# A minibinder for Deinococcus inorganic diphosphatase

Target sequence: MGTEWAGVVEWSAGTVERWVWQGGRVVPYRTEPRPAPVNYGCVPGTLNPADGAEVDAVWLGDPLPVGARPVGRPVGLLHLRDGDHKVIFGHVDAGLDGLLAWFPPERGAAVQNAGAAQAWLLTTVR

Starting binder: MLTARELYERHLLEGAKVYRQAFKAGLSEEETKAELKKAFPEASDEVIAEFFEMIKKYLGPAPY

Predicted starting complex, target first:
Amino acid sequence: MGTEWAGVVEWSAGTVERWVWQGGRVVPYRTEPRPAPVNYGCVPGTLNPADGAEVDAVWLGDPLPVGARPVGRPVGLLHLRDGDHKVIFGHVDAGLDGLLAWFPPERGAAVQNAGAAQAWLLTTVR
Amino acid sequence: MLTARELYERHLLEGAKVYRQAFKAGLSEEETKAELKKAFPEASDEVIAEFFEMIKKYLGPAPY
Repeated sequence: MGTEWAGVVEWSAGTVERWVWQGGRVVPYRTEPRPAPVNYGCVPGTLNPADGAEVDAVWLGDPLPVGARPVGRPVGLLHLRDGDHKVIFGHVDAGLDGLLAWFPPERGAAVQNAGAAQAWLLTTVR
Repeated sequence: MLTARELYERHLLEGAKVYRQAFKAGLSEEETKAELKKAFPEASDEVIAEFFEMIKKYLGPAPY
């Protein structure tokens, strides 16, 4: 049984209104020119050295409301050349191709398994 | 004096980090260029603007 992680949804799949996690709550942030490919947000309590902020996460599957706090085990890691990896939660066979299409080839997007995601996440805990 | 190509070839990951930090802090594009200028003060404003656009192309559309 692997570690479960609580996230916060900042940007609901299929929407253009993006929020941001700040000070223990989600607050309005910006309108994006294109809808979110997946539910997008972060894992509170982590620090990604690649950008000095909470680790980014995605939740594959049905749209989740902004501010939702899903709890679960990662199903994969979207590994990027620049170190700004995204942890993948939810149903790995739902929406992954749409997510991958958002990252230009130069970022080197590659999906690693759930074990890699857990191992990396544990290095990011503050 | 650094060119935008030199910045991209040698400092893309550093520049992308500055960009993402500025983005997550809610900074405008102009404020983000100011942060890049702070990180690479030897580069002219024109070079910084060009590097900024190269970083955007590298990162792609949101979510980043």

The target is an inorganic diphosphatase from Deinococcus. Its site combines acidic residues (D51, D82, D84), arginines (R18, R30, R34, R107) and an aromatic patch (Y40, W102, F103). The 64-residue binder meets it with helix 1, helix 3 and a C-terminal tail.

Every structure and binding outcome here is computed, not measured. Each step makes replacements in the template, the best binder so far.

## The tail and the end of helix 1

Q: With A62→G and Y64→R, is predicted binding stronger or weaker?

A: Stronger. Binder position 62 trades packing against target W11 for a backbone hydrogen bond to target R18. The new arginine keeps the backbone bonds to target K86 and R107 and adds a salt bridge to E32, which may offset its closeness to the target's positive R18 and R30. Either replacement could be responsible, and both enter the template.

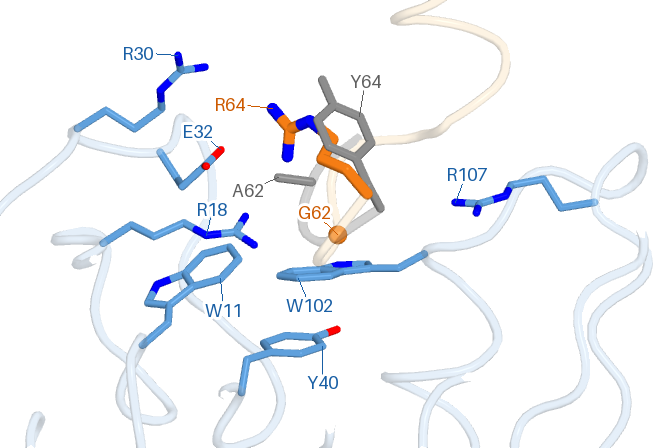
Y64→R and A62→G near target R18, E32 and W102, with old side chains gray, new ones orange and target residues blue. In every panel, a dashed line is a polar contact in that particular model; the discussion ignores those that don't recur across predictions.

Q: Is the K24→E, A25→L variant predicted to bind more strongly?

A: No, far more weakly, with no reliable placement on the target. Binder K24 forms salt bridges with target D51 and D56 in the template, so glutamate plausibly turns attraction into repulsion. The bulkier leucine may also contribute.

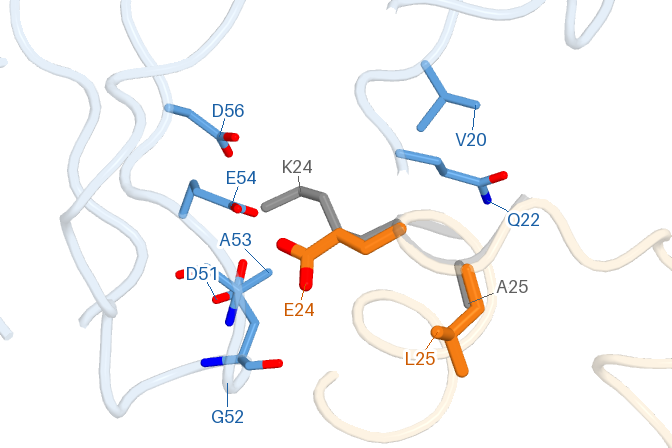
K24→E and A25→L, overlaid on the template's pose, near target Q22, D51 and D56.

Q: Are F23→R and R64→F worth making?

A: Probably not; binding is predicted to fall. Binder position 23 loses its packing against target R18, Y29 and R30 and brings a positive charge beside R30. Binder F64 rests against that same arginine but cannot form the salt bridge to target E32.

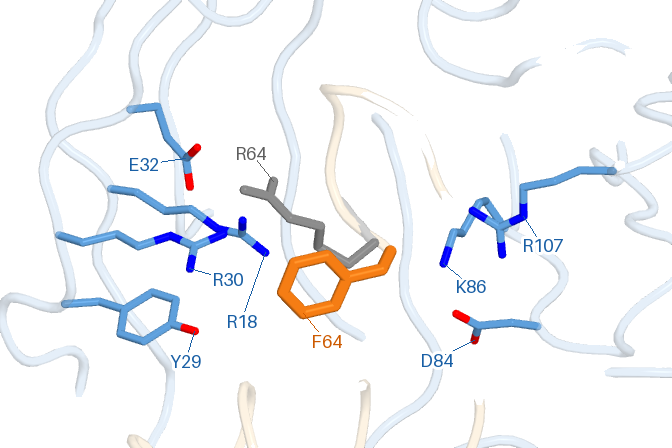
R64→F near target R18, R30 and E32.

Q: Would F23→R with G62→V bind better or worse than the template?

A: Much worse, by prediction. Binder R23 again faces the like charge of target R30. Binder V62 gains contact with target Y40 and W102 but loses the backbone bond to R18, so added hydrophobic contact does not guarantee a gain.

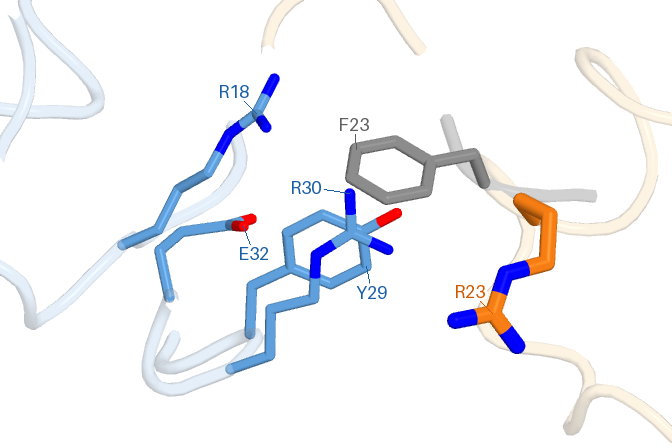
F23→R near target R18, Y29 and R30.

Q: Which describes predicted binding with A25→T and R64→K: stronger or weaker?

A: Far weaker. Lysine keeps the charge of binder R64, though not its broad hydrogen-bonding group, and branched threonine suits helices less than alanine does. Without a dependable pose, the cause stays open.

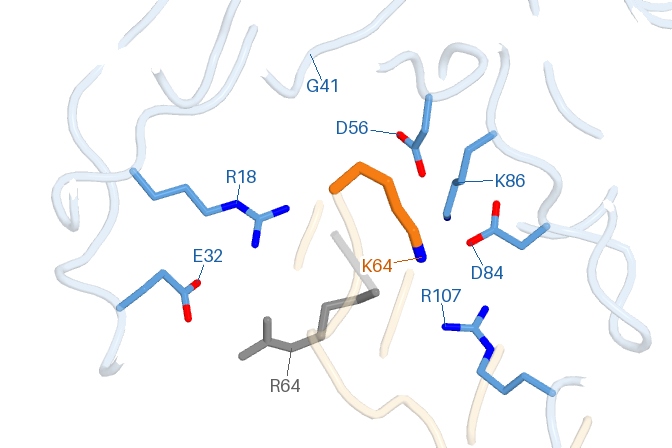
R64→K, overlaid on the template's pose, near target E32, K86 and R107.

Q: Are F23→R and G62→A expected to strengthen binding?

A: No, they are expected to weaken it greatly, and the binder's placement is uncertain. Repulsion from target R30 and the loss of glycine's flexibility in the tail are both possible causes.

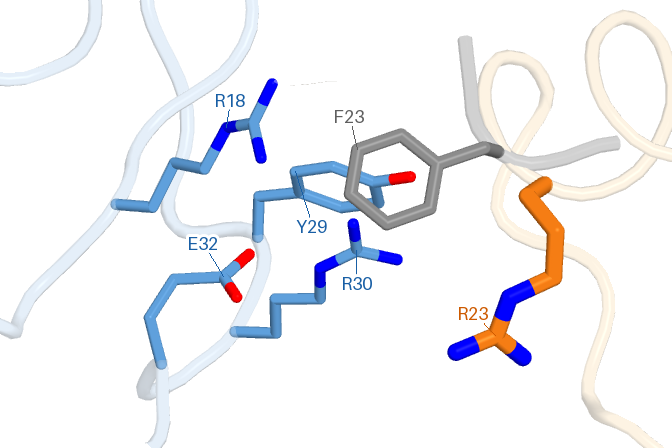
F23→R beside target Y29, R30 and E32.

## The helices and tail around target D82 and R107

Q: Is Y58→H with R64→K worthwhile?

A: Probably not; weaker binding is predicted. In helix 3, binder Y58 hydrogen-bonds to target D82 and lies against E106 and R107, whereas the shorter histidine only grazes the surface. Binder K64 also lacks the bridge to target E32, despite keeping a positive charge.

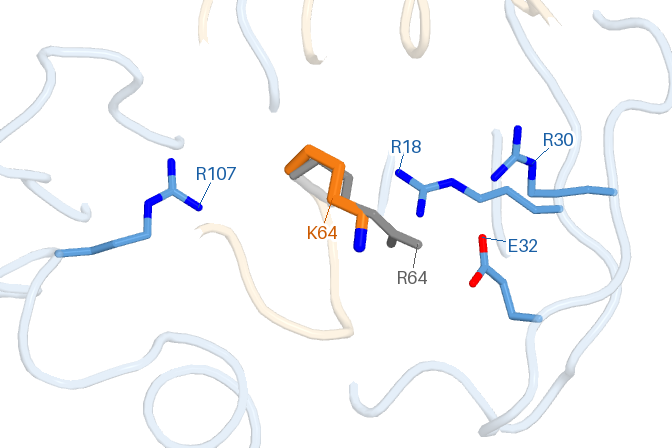
R64→K near target R18, E32 and R107.

Q: Would R20→E with F23→Q bind better or worse than the template?

A: Far worse in the model, which finds no convincing pose. Binder R20, in helix 1, pairs with target D82 and D84, and these acids would probably repel glutamate. The simultaneous loss of the binder's F23 ring may matter too.

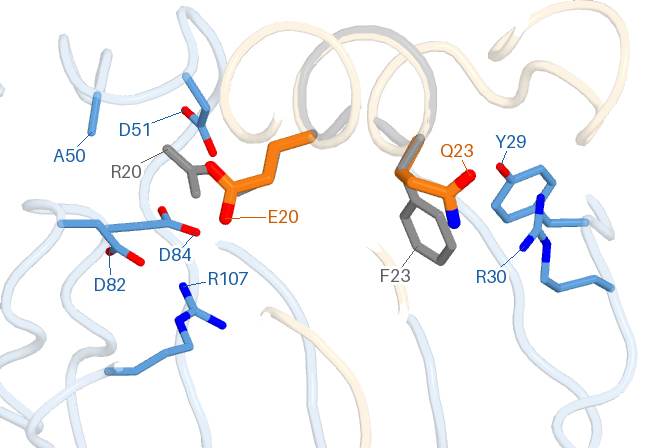
R20→E and F23→Q, overlaid on the template's pose, near target Y29, D82 and D84.

Q: Do L59→Y and P63→V make modelled binding stronger or weaker?

A: Much weaker, leaving no trustworthy contacts to inspect. In the template, binder P63 nestles against target Y40, W102 and F103. Its rigid ring may shape the tail in a way valine cannot, although the larger residue ending helix 3 could also interfere.

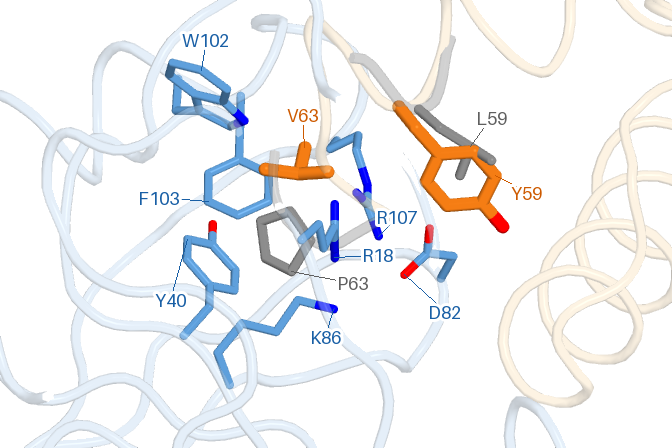
P63→V and L59→Y near target Y40, W102, F103 and R107.

Q: Is the R20→W, R64→W variant predicted to bind more strongly?

A: No, far more weakly, and its pose is unresolved. Tryptophan is bulky and neutral, so it cannot reproduce the salt bridges from binder R20 to target D82 and D84, or from binder R64 to target E32.

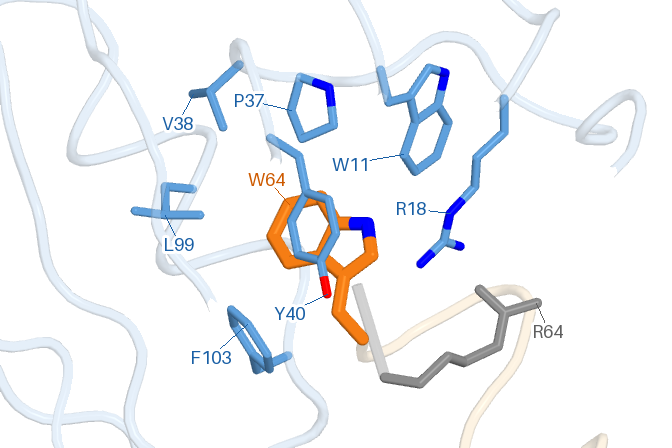
R64→W near target W11, Y40 and F103.

## The target's arginine-rich edge

Q: Are F23→M and P61→D worth making?

A: Probably, yes; a gain in binding is predicted. In the tail, binder position 61 exchanges packing against target R34 and W102 for a salt bridge to R34. Binder M23 loses the ring's packing but keeps the backbone bond to target Y29. The new charge pair is a plausible explanation, though it is not tested alone. Both replacements join the template.

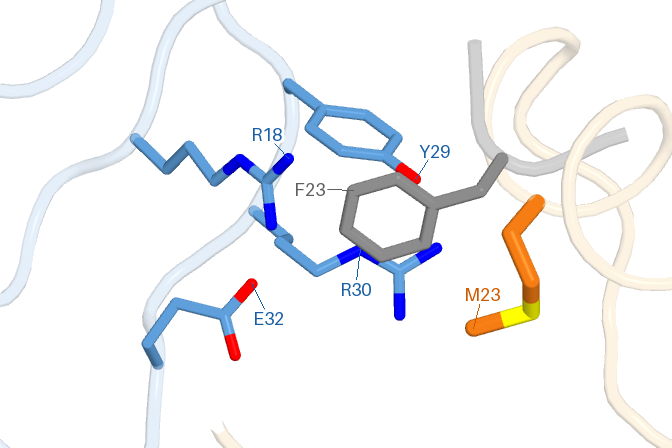
F23→M near target R18, Y29 and R30.

Q: Would M23→R with R64→H bind better or worse than this template?

A: Much worse, according to the prediction. Binder R23 puts positive charge beside target R30, while binder H64 drops the bridge to target E32. Both positions still make backbone bonds, which suggests that the side chains matter.

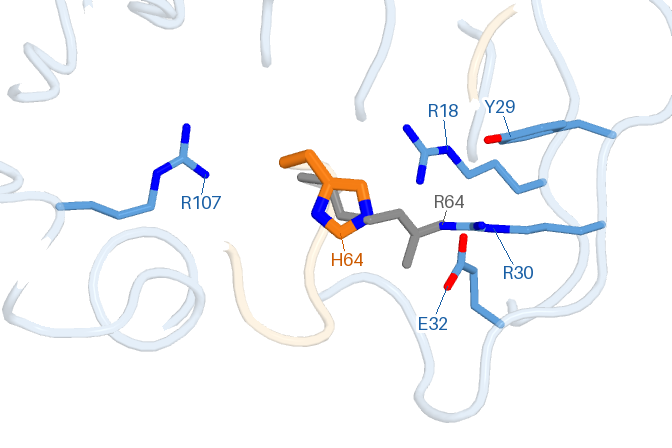
R64→H near target R30, E32 and R107.

## Helix 1 and the target's aromatic patch

Q: With K17→A and P63→A, is predicted binding stronger or weaker?

A: Far weaker. Binder K17 reaches from helix 1 to hydrogen-bond with the backbone of target P49 and lie along A50 and D51; alanine hardly reaches them. Binder A63 keeps only target F103 of the three aromatic partners. Both side chains seem too small.

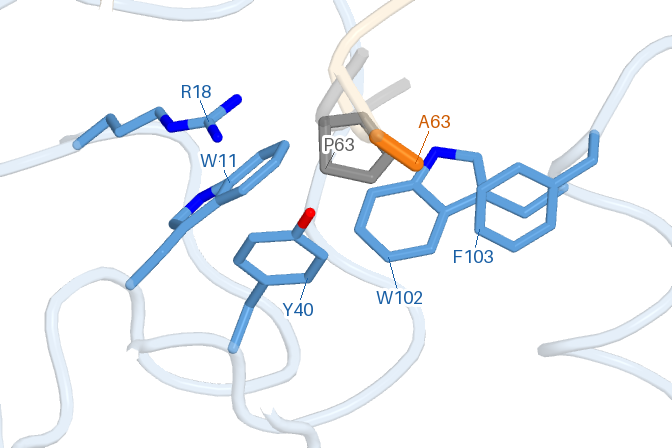
P63→A near target Y40, W102 and F103.

Q: Are K17→L and L59→M predicted to strengthen binding?

A: No, a large drop is predicted. Binder L17 still touches target D51 but has no amino group to bond with the backbone of target P49. Binder M59 gains packing against target R107, apparently without compensating.

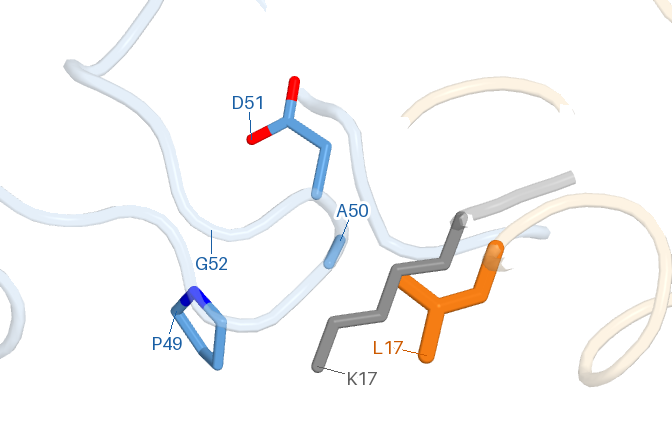
K17→L near target P49, A50 and D51.

Q: Is G62→K with P63→Q worthwhile?

A: Probably not; predicted binding falls steeply, and no clear pose emerges. Two long polar side chains may fit poorly where the binder's compact glycine and proline meet the target's aromatic patch.

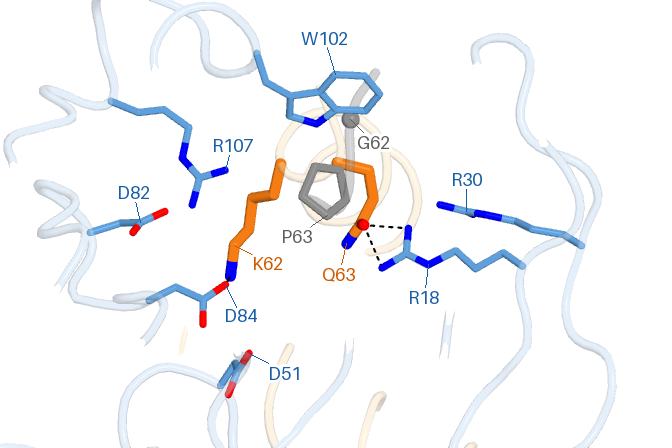
P63→Q and G62→K near target R18, W102 and R107.

Q: Would M23→R with G62→A bind better or worse than the template?

A: Far worse, as computed. Binder A62 adds contact with target W102 and F103, but binder R23 again sits near target R30. Every variant with this arginine fares poorly, which points to repulsion, although it always comes with another replacement.

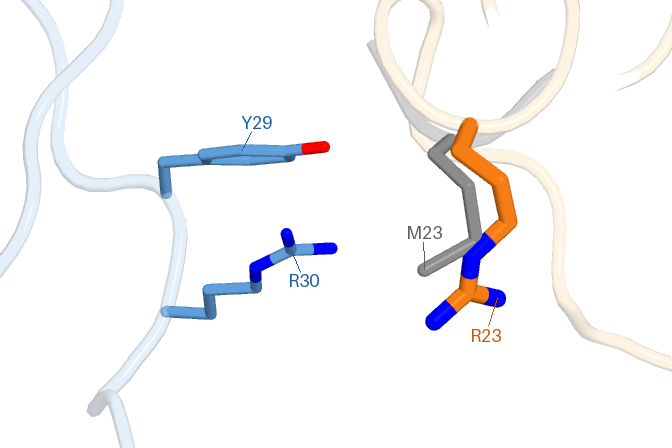
M23→R beside target Y29 and R30.

Q: Is the L2→M, A16→L variant predicted to bind more strongly?

A: Yes, it appears to. In helix 1, binder L16 reaches target D82, where alanine makes no lasting contact, although binder R20 loses its bond to the backbone of target A50. Binder position 2 has no stable contact before or after, so the added packing is the likelier cause. Both replacements enter the template.

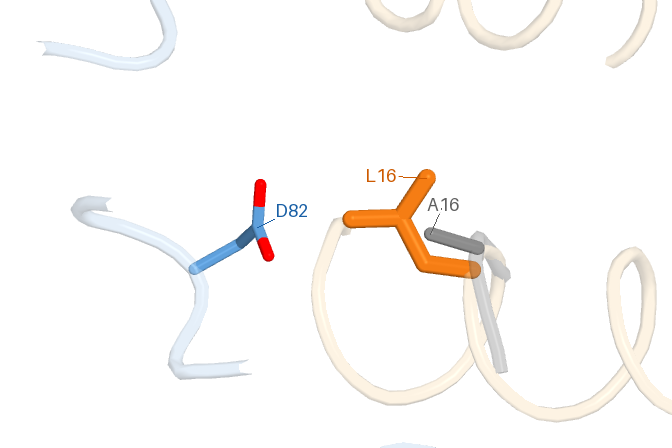
A16→L beside target D82.

Q: Do L59→T and P63→F make modelled binding stronger or weaker?

A: Much weaker. Binder position 59 stays at the fringe of the interface. Binder F63 touches more of the target, adding W11, P37 and L99, but loses the backbone bond to R18. Binder K17 also lets go of target P49 and A50, so the larger ring may shift the whole binder.

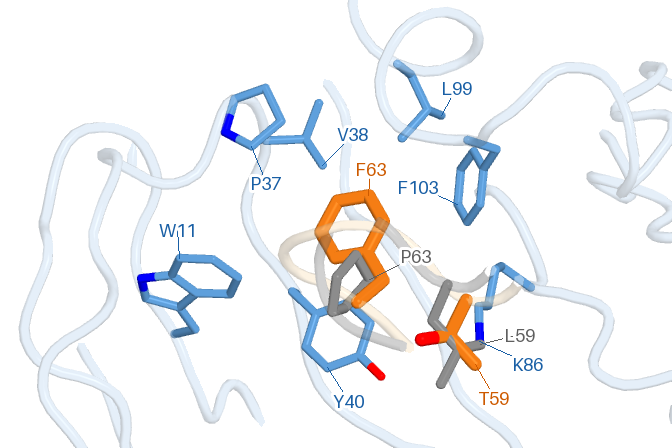
P63→F and L59→T near target W11, Y40, L99 and F103.

## The whole interface

The best design carries L2→M, A16→L, F23→M, P61→D, A62→G and Y64→R, and is predicted to bind far better than the starting binder.

Final binder: MMTARELYERHLLEGLKVYRQAMKAGLSEEETKAELKKAFPEASDEVIAEFFEMIKKYLGDGPR

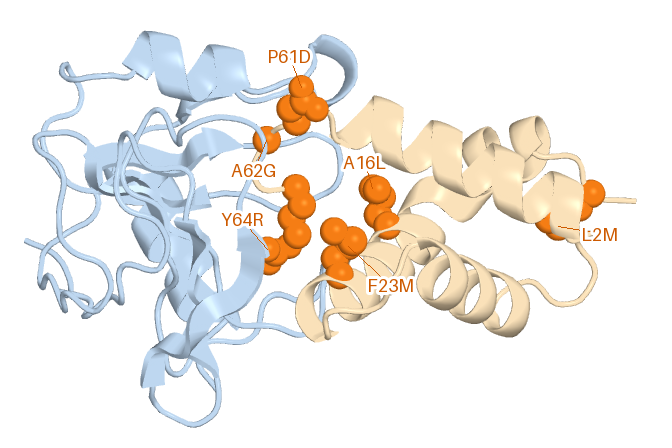
The final complex, with the target pale blue, the binder pale orange and side chains that differ from the start as orange spheres.

On the binder's helices, the predictions favor K17 for bonding to the backbone of target P49, R20 for pairing with target D82 and D84, and L16 and Y58 against target D82. They also favor uncharged methionine at binder position 23 and lysine at 24.

In the binder's tail, they favor an acid at 61 facing target R34, glycine at 62, proline at 63 against the aromatic patch, and arginine at 64. The earlier salt bridges of binder K24 and R64 are absent from the final model, so those pairings are less certain.

Because replacements come in pairs, each preference is an inference. The predictions argue against arginine at binder position 23, acids at 20 or 24, removing the hydrogen-bonding groups at 17 or 58, and giving up the tail's glycine or proline merely to add contact.